# Design review: an antibody Fv against a Proteus Rap1a/Tai family immunity protein

Target, a Rap1a/Tai family immunity protein from Proteus: MKKIIFLILLTISPSAFSSAYTAGEIKRFAIASNKAYTKGELSNKELMEASIFQGYVAGIYDSGEGIYYCPPIDATLVTLNKGVIKYILNNRVPDSSSGMSLVVKSLMSAFPCGR

Starting Fv, with heavy (HC) and light (LC) chains each numbered sequentially: VH: QVQLVQSGAEVKKPGSSVKVSCKASGYTSTGYILHWVRQAPGQGLEWIGYIIPPFGILEYNQKFKDKATITADESTNTAYMELSSLRSEDTAVYYCARVIGTKAYWGQGTLVTVSS VL: DIQMTQSPSTLSASVGDRVTITCSASSSVTNLHWYQQKPGKAPKLLIYTVSNLASGVPARFSGSGSGTEFTLTISSLQPDDFATYYCHQTTSTPFTFGQGTKVEVK

Computed backbone of the complex, before any changes:
């Protein structure tokens, strides 16, 4: 019997997502971040996830502020994080979708730039 | 422009409560933070707390968390602050302020006088 | 809590003078604002986020600083500028004001 040679293709699913995290991952990080704000005791993993969430939101905020969303000058990073968490918990999106898009939509929904 | 109009001055006895209103008029605004700030006679400004209606977020200065209750009615563009268990040191002018983008709009202030 | 300390508490000046008010924070702040208040009136935003002029504020007002040290400058004092000035941080809650600097006629 002849041996069948399987050609192994580099089939890493390239960039079905244009962001570093999926919406599912961002939801998990948001849950950890929410636990911190509601005075829950966090594991080391949850502390890391909450920190990732905060940094991710901050980075997206800085890149689009004044262009896509216009928060008041007295909005804090804590305020923005809490707002994004509430949006995520109140809105259903597919876990495979972009985490970046989820955060951007949250900020645009809350603080649209004027006309 | 946005204009904030507060309810009139109040004279209250110790132990009672008061509810100050802050009504916004002008154009419709969707993204703002609304603050309450007090100023005791001859004193500086002190932040009480804020409400962020787009997120449904409400935060207080811990000093006032058992004194002040902030609410908002979006259907009437009116915010409220209730002060409970009033004491003479609660005598102050109370301001509402709405911050939208790079602009801050302040109410005219409401004097609350607590005297026995 | 981030404490804001202004200097001086009171400043006597004449029209045309250069006025400098300083604000010191007990820890680092980024969202630092300046307000002007006249007797019987609500505060008015002058400078937001350290150095940006609010709408309708004259160019003689400027703000600078970073970290824990901030300055409000009036390059040539006008009659309308006699008022009390407050620095205000919105970097972390509770938001706090400086104790105020009264600029009065010399």
């Amino acid at each position: 019997m002849k041996k069948i040679i399987f050609l192994i293709l580099l089939t890493i699913s390239p960039s079905a997502f244009s962001s570093a995290y999926t919406a599912g991952e961002i939801k998990r990080f948001a849950i950890a971040s929410n636990k911190a704000y509601t005075k829950g005791e966090l594991s080391n993993k949850e502390l890391m996830e909450a920190s990732i969430f905060q940094g991710y939101v901050a980075g997206i905020y800085d890149s689009g502020e004044g262009i896509y969303y216009c928060p008041p000058i007295d909005a804090t990073l804590v305020t923005l994080n809490k707002g994004v968490i509430k949006y995520i918990l109140n809105n259903r999106v597919p876990d495979s979708s972009s985490g970046m898009s989820l955060v951007v939509k949250s900020l645009m929904s809350a603080f649209p730039c004027g006309r | 422009q946005v204009q904030l109009v507060q309810s009139g001055a109040e004279v209250k006895k110790p132990g009672s409560s008061v509810k100050v209103s802050c009504k916004a008029s002008g154009y419709t605004s969707t993204g703002y933070i609304l603050h309450w700030v007090r100023q005791a006679p001859g004193q500086g400004l002190e932040w009480i707390g804020y409400i962020i209606p787009p997120f449904g977020i409400l935060e207080y200065n811990q000093k006032f968390k058992d004194k002040a209750t902030i609410t908002a009615d979006e259907s009437t563009n009116t915010a409220y602050m209730e002060l409970s268990s009033l004491r003479s040191e609660d005598t102050a002018v109370y301001y509402c302020a709405r911050v939208i983008g790079t602009k801050a709009y302040w109410g005219q202030g409401t004097l609350v006088t607590v005297s026995s | 809590d981030i404490q804001m300390t202004q200097s001086p508490s009171t400043l006597s000046a004449s029209v045309g003078d250069r006025v400098t008010i300083t604000c010191s924070a007990s820890s680092s702040v980024t969202n630092l604002h300046w307000y002007q208040q006249k007797p019987g009136k609500a505060p008015k935003l002058l400078i937001y986020t350290v150095s940006n002029l609010a709408s309708g504020v004259p160019a003689r007002f400027s703000g600078s600083g970073s970290g824990t040290e901030f300055t409000l400058t009036i390059s040539s004092l006008q009659p309308d500028d006699f008022a009390t000035y407050y620095c205000h941080q919105t970097t972390s809650t509770p938001f706090t004001f400086g104790q105020g600097t009264k600029v009065e006629v010399k």

All structures and binding outcomes here are computed predictions, not measurements.

## Round 1: HC V99T

HC V99, in CDR-H3, rests against target loop residues P72 and D74. Bottom line on V99T: greatly improved predicted binding, and the variant becomes the current lead.

Threonine stays against target D74 and adds a hydrogen bond to it, while HC F55 gains contact with target L80. Threonine is about the size of valine, so the likely benefit is a hydroxyl partner for the carboxylate at no cost in space.

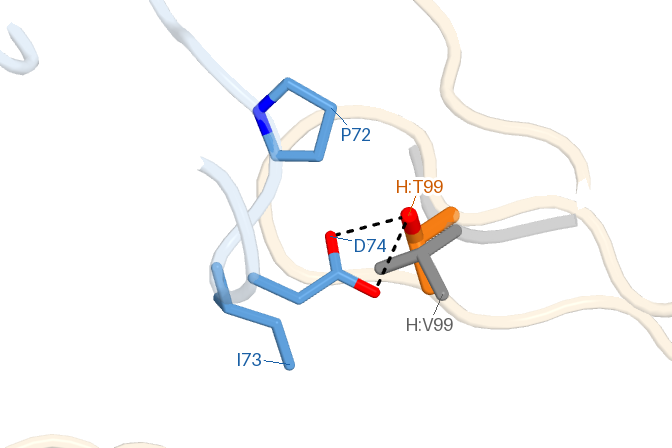
HC V99T beside target P72, I73 and D74, with the old side chain in gray, the new one in orange and target residues in blue. The close-ups each come from a single predicted structure, whose polar contacts are dashed; the text counts only contacts that most of the models share.

## Round 2: HC I52L

HC I52, in CDR-H2, lies against target helix residue T79. The I52L variant is compared with the current lead, and its predicted binding is judged far worse. It is not kept.

Leucine contacts target F111 instead of T79. HC F55 trades target L80 for packing against K86, HC P54 loses target A110, and HC I33 loses target D74. Moving the side-chain branch probably disturbs the fit of these particular neighbors.

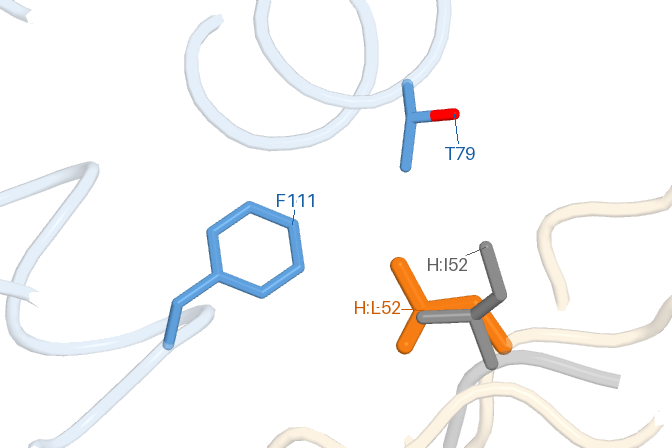
HC I52L with target T79 and F111.

## Round 3: HC T30S/T102N and LC F95H

HC T30 grazes target A110, HC T102 contacts target I73, and LC F95 lies against target D74 and T76. This variant, set against the current lead, is predicted to be a much weaker binder and is dropped.

The Fv docks differently. HC S30 brushes target Y68, HC N102 hydrogen-bonds to the backbone of target G114, and LC H95 hydrogen-bonds to target R115. More polar side chains may fit the original loop site less well, though no substitution is tested alone.

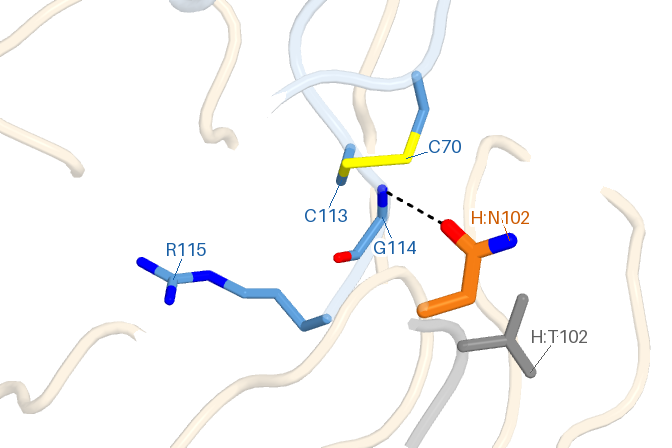
HC T102N near target C113, G114 and R115, with the old binder laid onto the new pose.

## Round 4: HC T30L/Y50E/F55L

HC T30 is at the fringe of target A110, and HC Y50 hydrogen-bonds to target T79. HC F55 nestles among target T79, L80, G83, A110 and F111, with a backbone hydrogen bond to K86. Bottom line on T30L/Y50E/F55L: far poorer predicted binding, so the lead stands.

In an altered pose, HC L55 meets target Y68, M100 and V104, HC E50 skims target M108, and HC L30 has no stable partner. Removing both CDR-H2 aromatics plausibly costs the hold on the original helical patch.

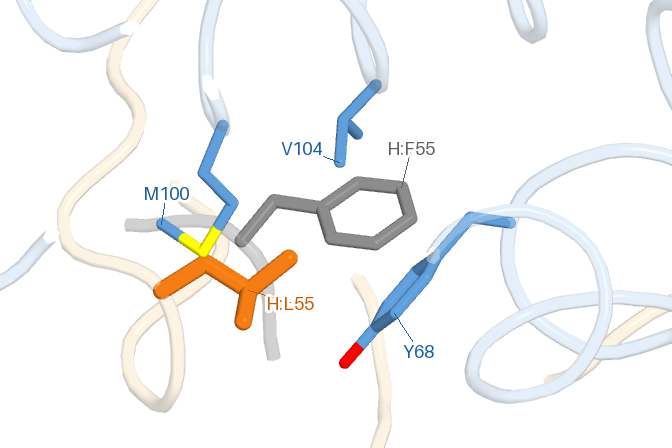
HC F55L with target Y68, M100 and V104, the old binder superimposed on the new pose.

## Round 5: LC T91Q

LC T91, in CDR-L3, makes only glancing contact with target T76. Compared with the current lead, the T91Q variant's predicted binding is judged about equivalent. The lead keeps threonine.

Glutamine is just as marginal against target T76. This position seems too peripheral for an exchange of polar side chains to matter.

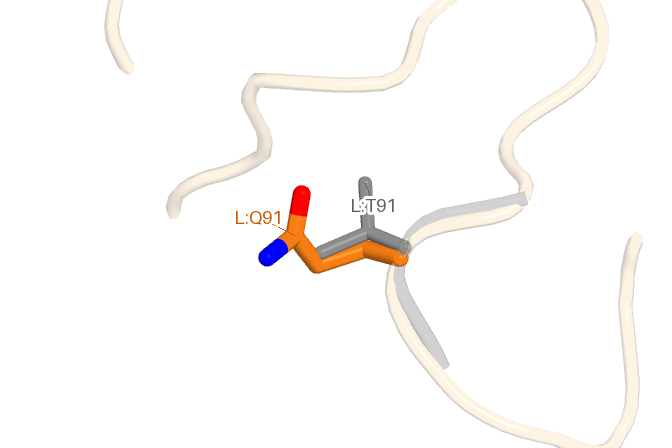
LC T91Q, with no target residue close enough to be drawn.

## Round 6: HC G31F/G101W and LC T49G

HC G31 lightly touches target P72, A110 and F111. HC G101 shares a backbone-to-backbone hydrogen bond with target I73, which LC T49 just reaches. Set against the current lead, the variant is a far weaker binder in prediction and is discarded.

No reliable binding mode emerges, so contacts cannot explain the result. Large rings in place of the glycines may obstruct a close approach to the target loop.

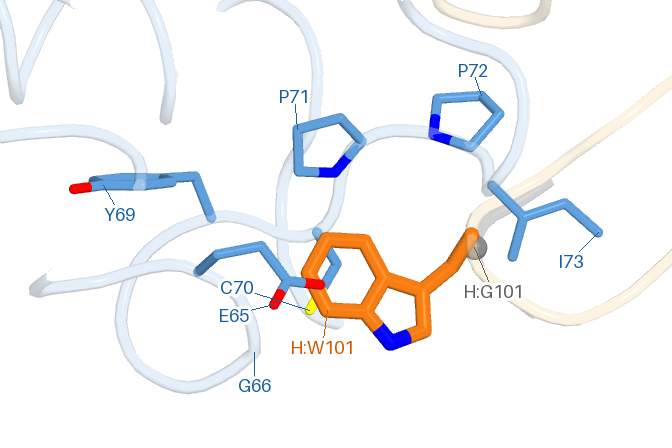
HC G101W near target E65, G66 and Y69 through I73, with the variant laid onto the earlier pose.

## Round 7: HC T99Y

HC T99 sits against target D74 and hydrogen-bonds to it. Bottom line on T99Y: much poorer computed binding, and threonine stays.

The variant cannot be placed on the target with confidence. Tyrosine also has a hydroxyl, but its ring probably carries that group too far and crowds a space that accommodates valine or threonine.

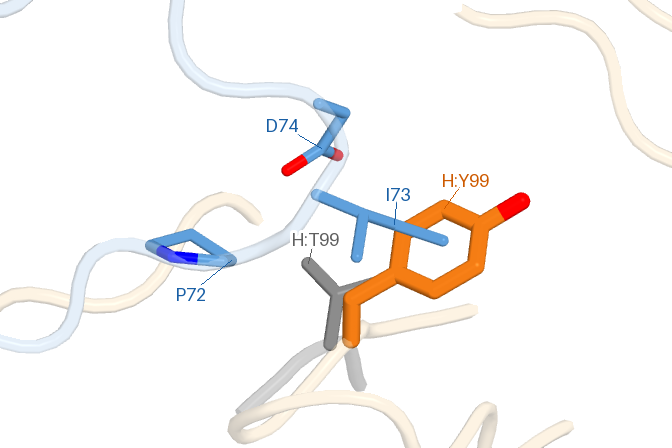
HC T99Y with target P72, I73 and D74.

## Round 8: HC I57D/G101Y and LC T90N

HC I57 leans on target K82, HC G101 bonds to the backbone of target I73, and LC T90 contacts target D74. The variant is weighed against the current lead, and its modelled binding is judged far worse. None of these substitutions is kept.

HC D57 forms a salt bridge with target K82. HC Y101 retains the backbone bond, hydrogen-bonds to target E65 and touches G66 and C70, while LC N90 bonds to the target I73 backbone. However, HC Y50 and I52 both lose target T79, and HC P54 loses target A110. The new polar contacts, which carry a cost in shedding water, apparently cannot repay those losses.

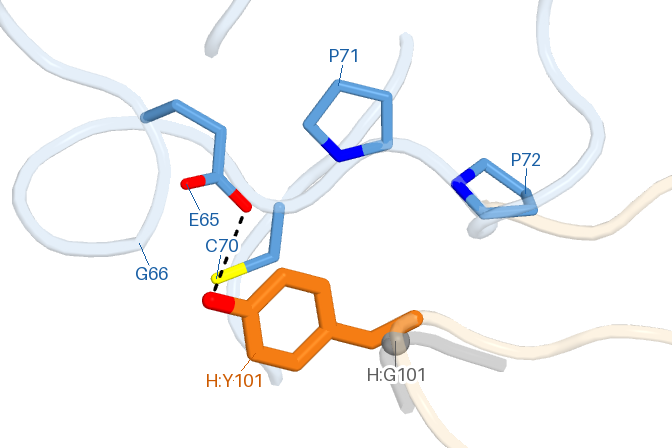
HC G101Y with target E65, G66, C70, P71 and P72.

## Round 9: HC G31D/I33Y/T99S

HC G31 skims target P72, A110 and F111, HC I33 covers target P72, D74 and A75, and HC T99 bonds to target D74. This variant, set against the current lead, is expected to bind far more weakly and is set aside.

Its placement is uncertain, which leaves the cause open. Tyrosine may crowd the target loop, and serine keeps a hydroxyl but gives up the methyl group that may help position it.

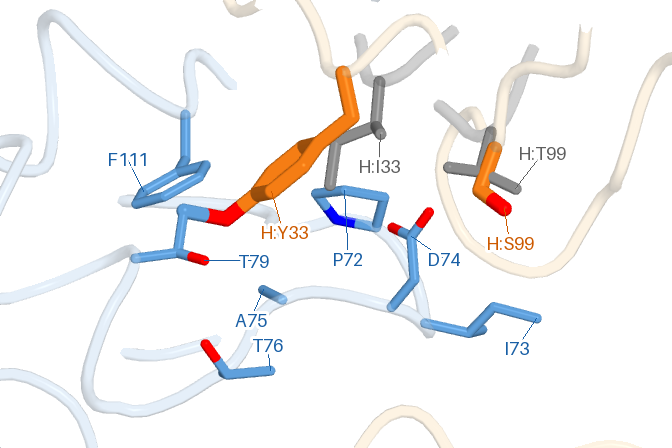
HC I33Y/T99S with target P72 through T76, T79 and F111.

## Round 10: HC G31P/F55H and LC T90V

HC G31 borders target P72, A110 and F111, HC F55 fills the patch around target L80, G83 and F111, and LC T90 meets target D74. Bottom line on this combination: far poorer predicted binding, leaving the lead unchanged.

There is no dependable pose to interpret. Proline restricts the backbone, histidine is more polar than phenylalanine, and valine removes a hydroxyl near an acid. Any of these could contribute.

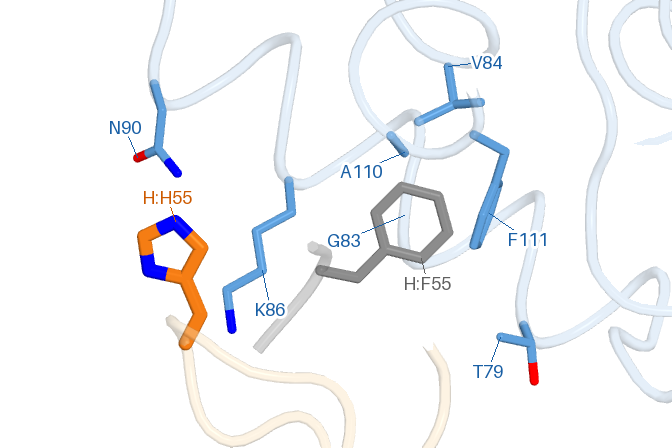
HC F55H near target T79, G83, K86, A110 and F111, with the variant superimposed on the earlier pose.

## Round 11: HC P54M and LC H33E/T91Y

HC P54 contacts target A110, LC H33 rests on target I73, and LC T91 grazes target T76. Assessed against the current lead, the variant's predicted binding is judged worse, and it is not carried forward.

The Fv adopts another pose. HC M54 meets target Y68, LC E33 lies against target R115 and bonds to its backbone, and LC Y91 brushes target S109. A charge beside hydrophobic target I73 may disfavor the original arrangement, but that effect is not isolated.

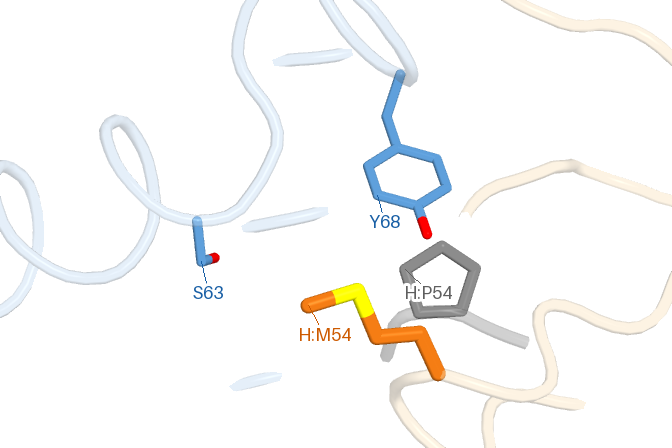
HC P54M with target S63 and Y68, the old binder laid onto the new pose.

## Round 12: HC G31T

HC G31, in CDR-H1, has only faint contact with target P72, A110 and F111. The G31T variant, set against the current lead, is predicted to be a weaker binder. Glycine stays.

Threonine hydrogen-bonds to the backbone of target A110 and contacts F111. Meanwhile HC I52, P54 and F55 lose target T79, A110 and L80, respectively. A side chain here seems to gain local contacts by displacing CDR-H2.

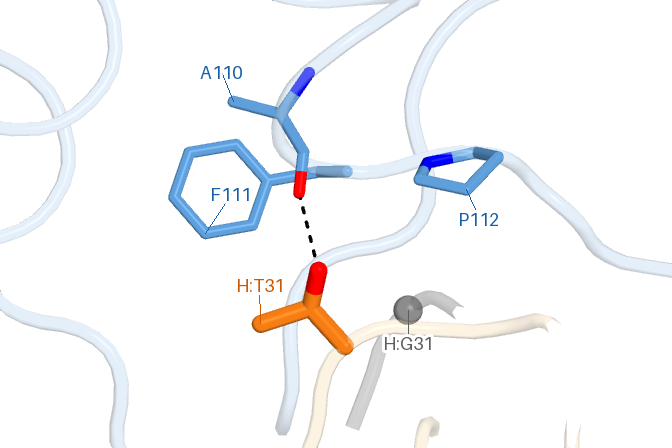
HC G31T with target A110, F111 and P112.

## Round 13: HC I52L/P54V/F55W

In CDR-H2, HC I52 contacts target T79, HC P54 contacts target A110, and HC F55 spans target T79, L80, G83, A110 and F111. Bottom line on I52L/P54V/F55W: improved predicted binding. All three join HC V99T in the current lead.

HC L52 moves to target F111, and HC V54 maintains the contact with target A110. HC W55 covers target L80, G83, A110 and F111 and keeps the backbone bond to K86, while HC I57 picks up target T79.

I52L alone is strongly unfavorable in round 2, so its effect appears to depend on its neighbors. The larger indole and the release of proline's constraint may let the loop repack around leucine, but the credit belongs to the set.

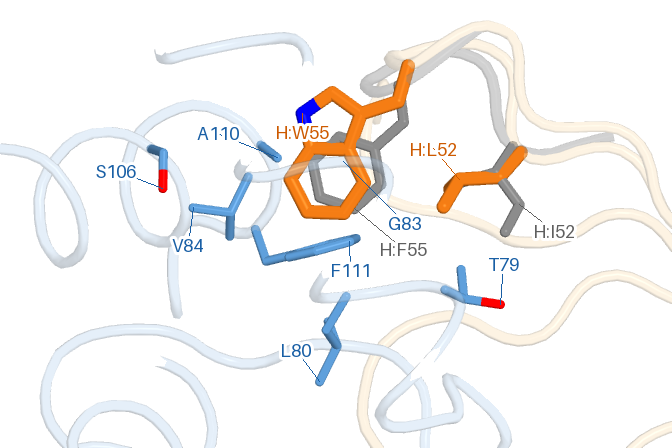
HC I52L/F55W with target T79, L80, G83, A110 and F111.

## Round 14: HC I33R

HC I33, in CDR-H1, lies across target P72, D74 and A75. The I33R variant is compared with the current lead, and its computed binding is judged far worse. Isoleucine is retained.

No trustworthy pose results. Although arginine could in principle pair with target D74, its long, charged side chain probably fits poorly where a compact hydrophobic one sits.

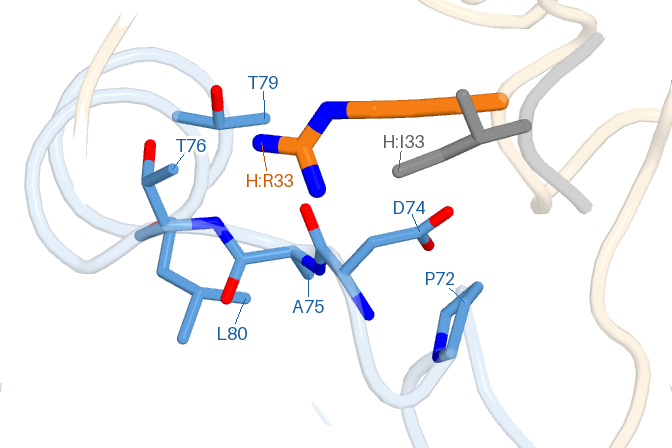
HC I33R near target P72, D74, A75 and T76, with the variant laid onto the earlier pose.

## Round 15: HC G31Y

HC G31 still sits just within reach of target P72, A110 and F111. The G31Y variant, set against the current lead, is predicted to be a much weaker binder and is not adopted.

Tyrosine lies against target A110 and P112, while HC I57 loses target T79. As with threonine, added bulk may shift CDR-H2, although this modest change in contacts does not fully explain so large a drop.

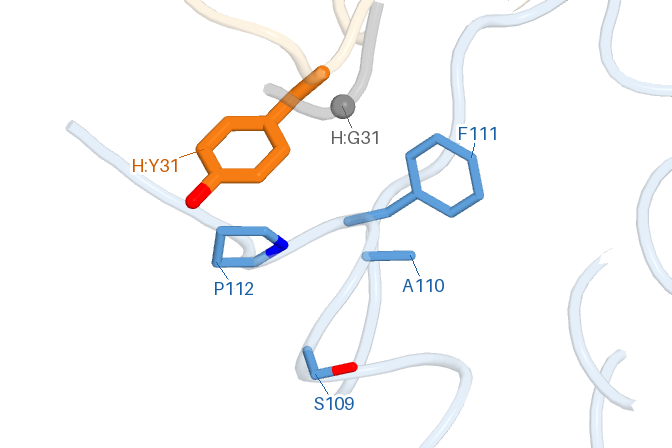
HC G31Y with target S109, A110, F111 and P112.

## The resulting design and what the target wants

The best design overall is the round 13 variant, carrying HC I52L/P54V/F55W/V99T: VH: QVQLVQSGAEVKKPGSSVKVSCKASGYTSTGYILHWVRQAPGQGLEWIGYILPVWGILEYNQKFKDKATITADESTNTAYMELSSLRSEDTAVYYCARTIGTKAYWGQGTLVTVSS VL: DIQMTQSPSTLSASVGDRVTITCSASSSVTNLHWYQQKPGKAPKLLIYTVSNLASGVPARFSGSGSGTEFTLTISSLQPDDFATYYCHQTTSTPFTFGQGTKVEVK

Its predicted binding is far better than that of the starting Fv, and its interface is modelled with confidence.

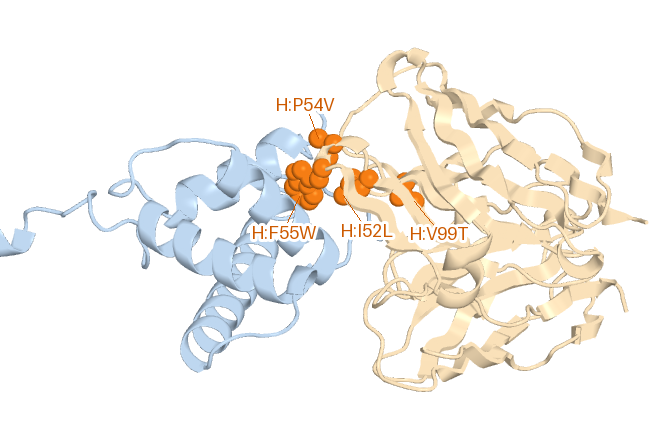
The whole final complex, with the target in pale blue, the binder in pale orange and side chains that differ from the start as orange spheres.

At the target loop from P72 to T76, the predictions favor a close fit with hydrogen-bond partners for D74. HC H35 and T99 supply those bonds, and threonine at HC 99 is the only gain traced to a single substitution. Compact, hydrophobic HC I33 covers the loop, and HC G101 pairs with the target I73 backbone. HC T102, LC H33 and LC Y48 surround target I73, while LC T90 and F95 flank target D74.

At the target helices, the predictions favor a largely hydrophobic CDR-H2, with HC L52, V54 and W55 taken together against target L80, G83, A110 and F111. HC Y50 hydrogen-bonds to target T79, HC I57 contacts target T79 and K82, and HC E59 forms a salt bridge with target K82.

The predictions argue against replacing glycine at HC 31, putting arginine at HC 33 or a large ring at HC 99, and making HC I52L on its own. Aromatics at HC 101 and smaller residues at HC 55 also fare badly, though only combinations test them. Added hydrogen bonds or salt bridges are not favored when they come at the expense of CDR-H2 contacts with target T79 and A110.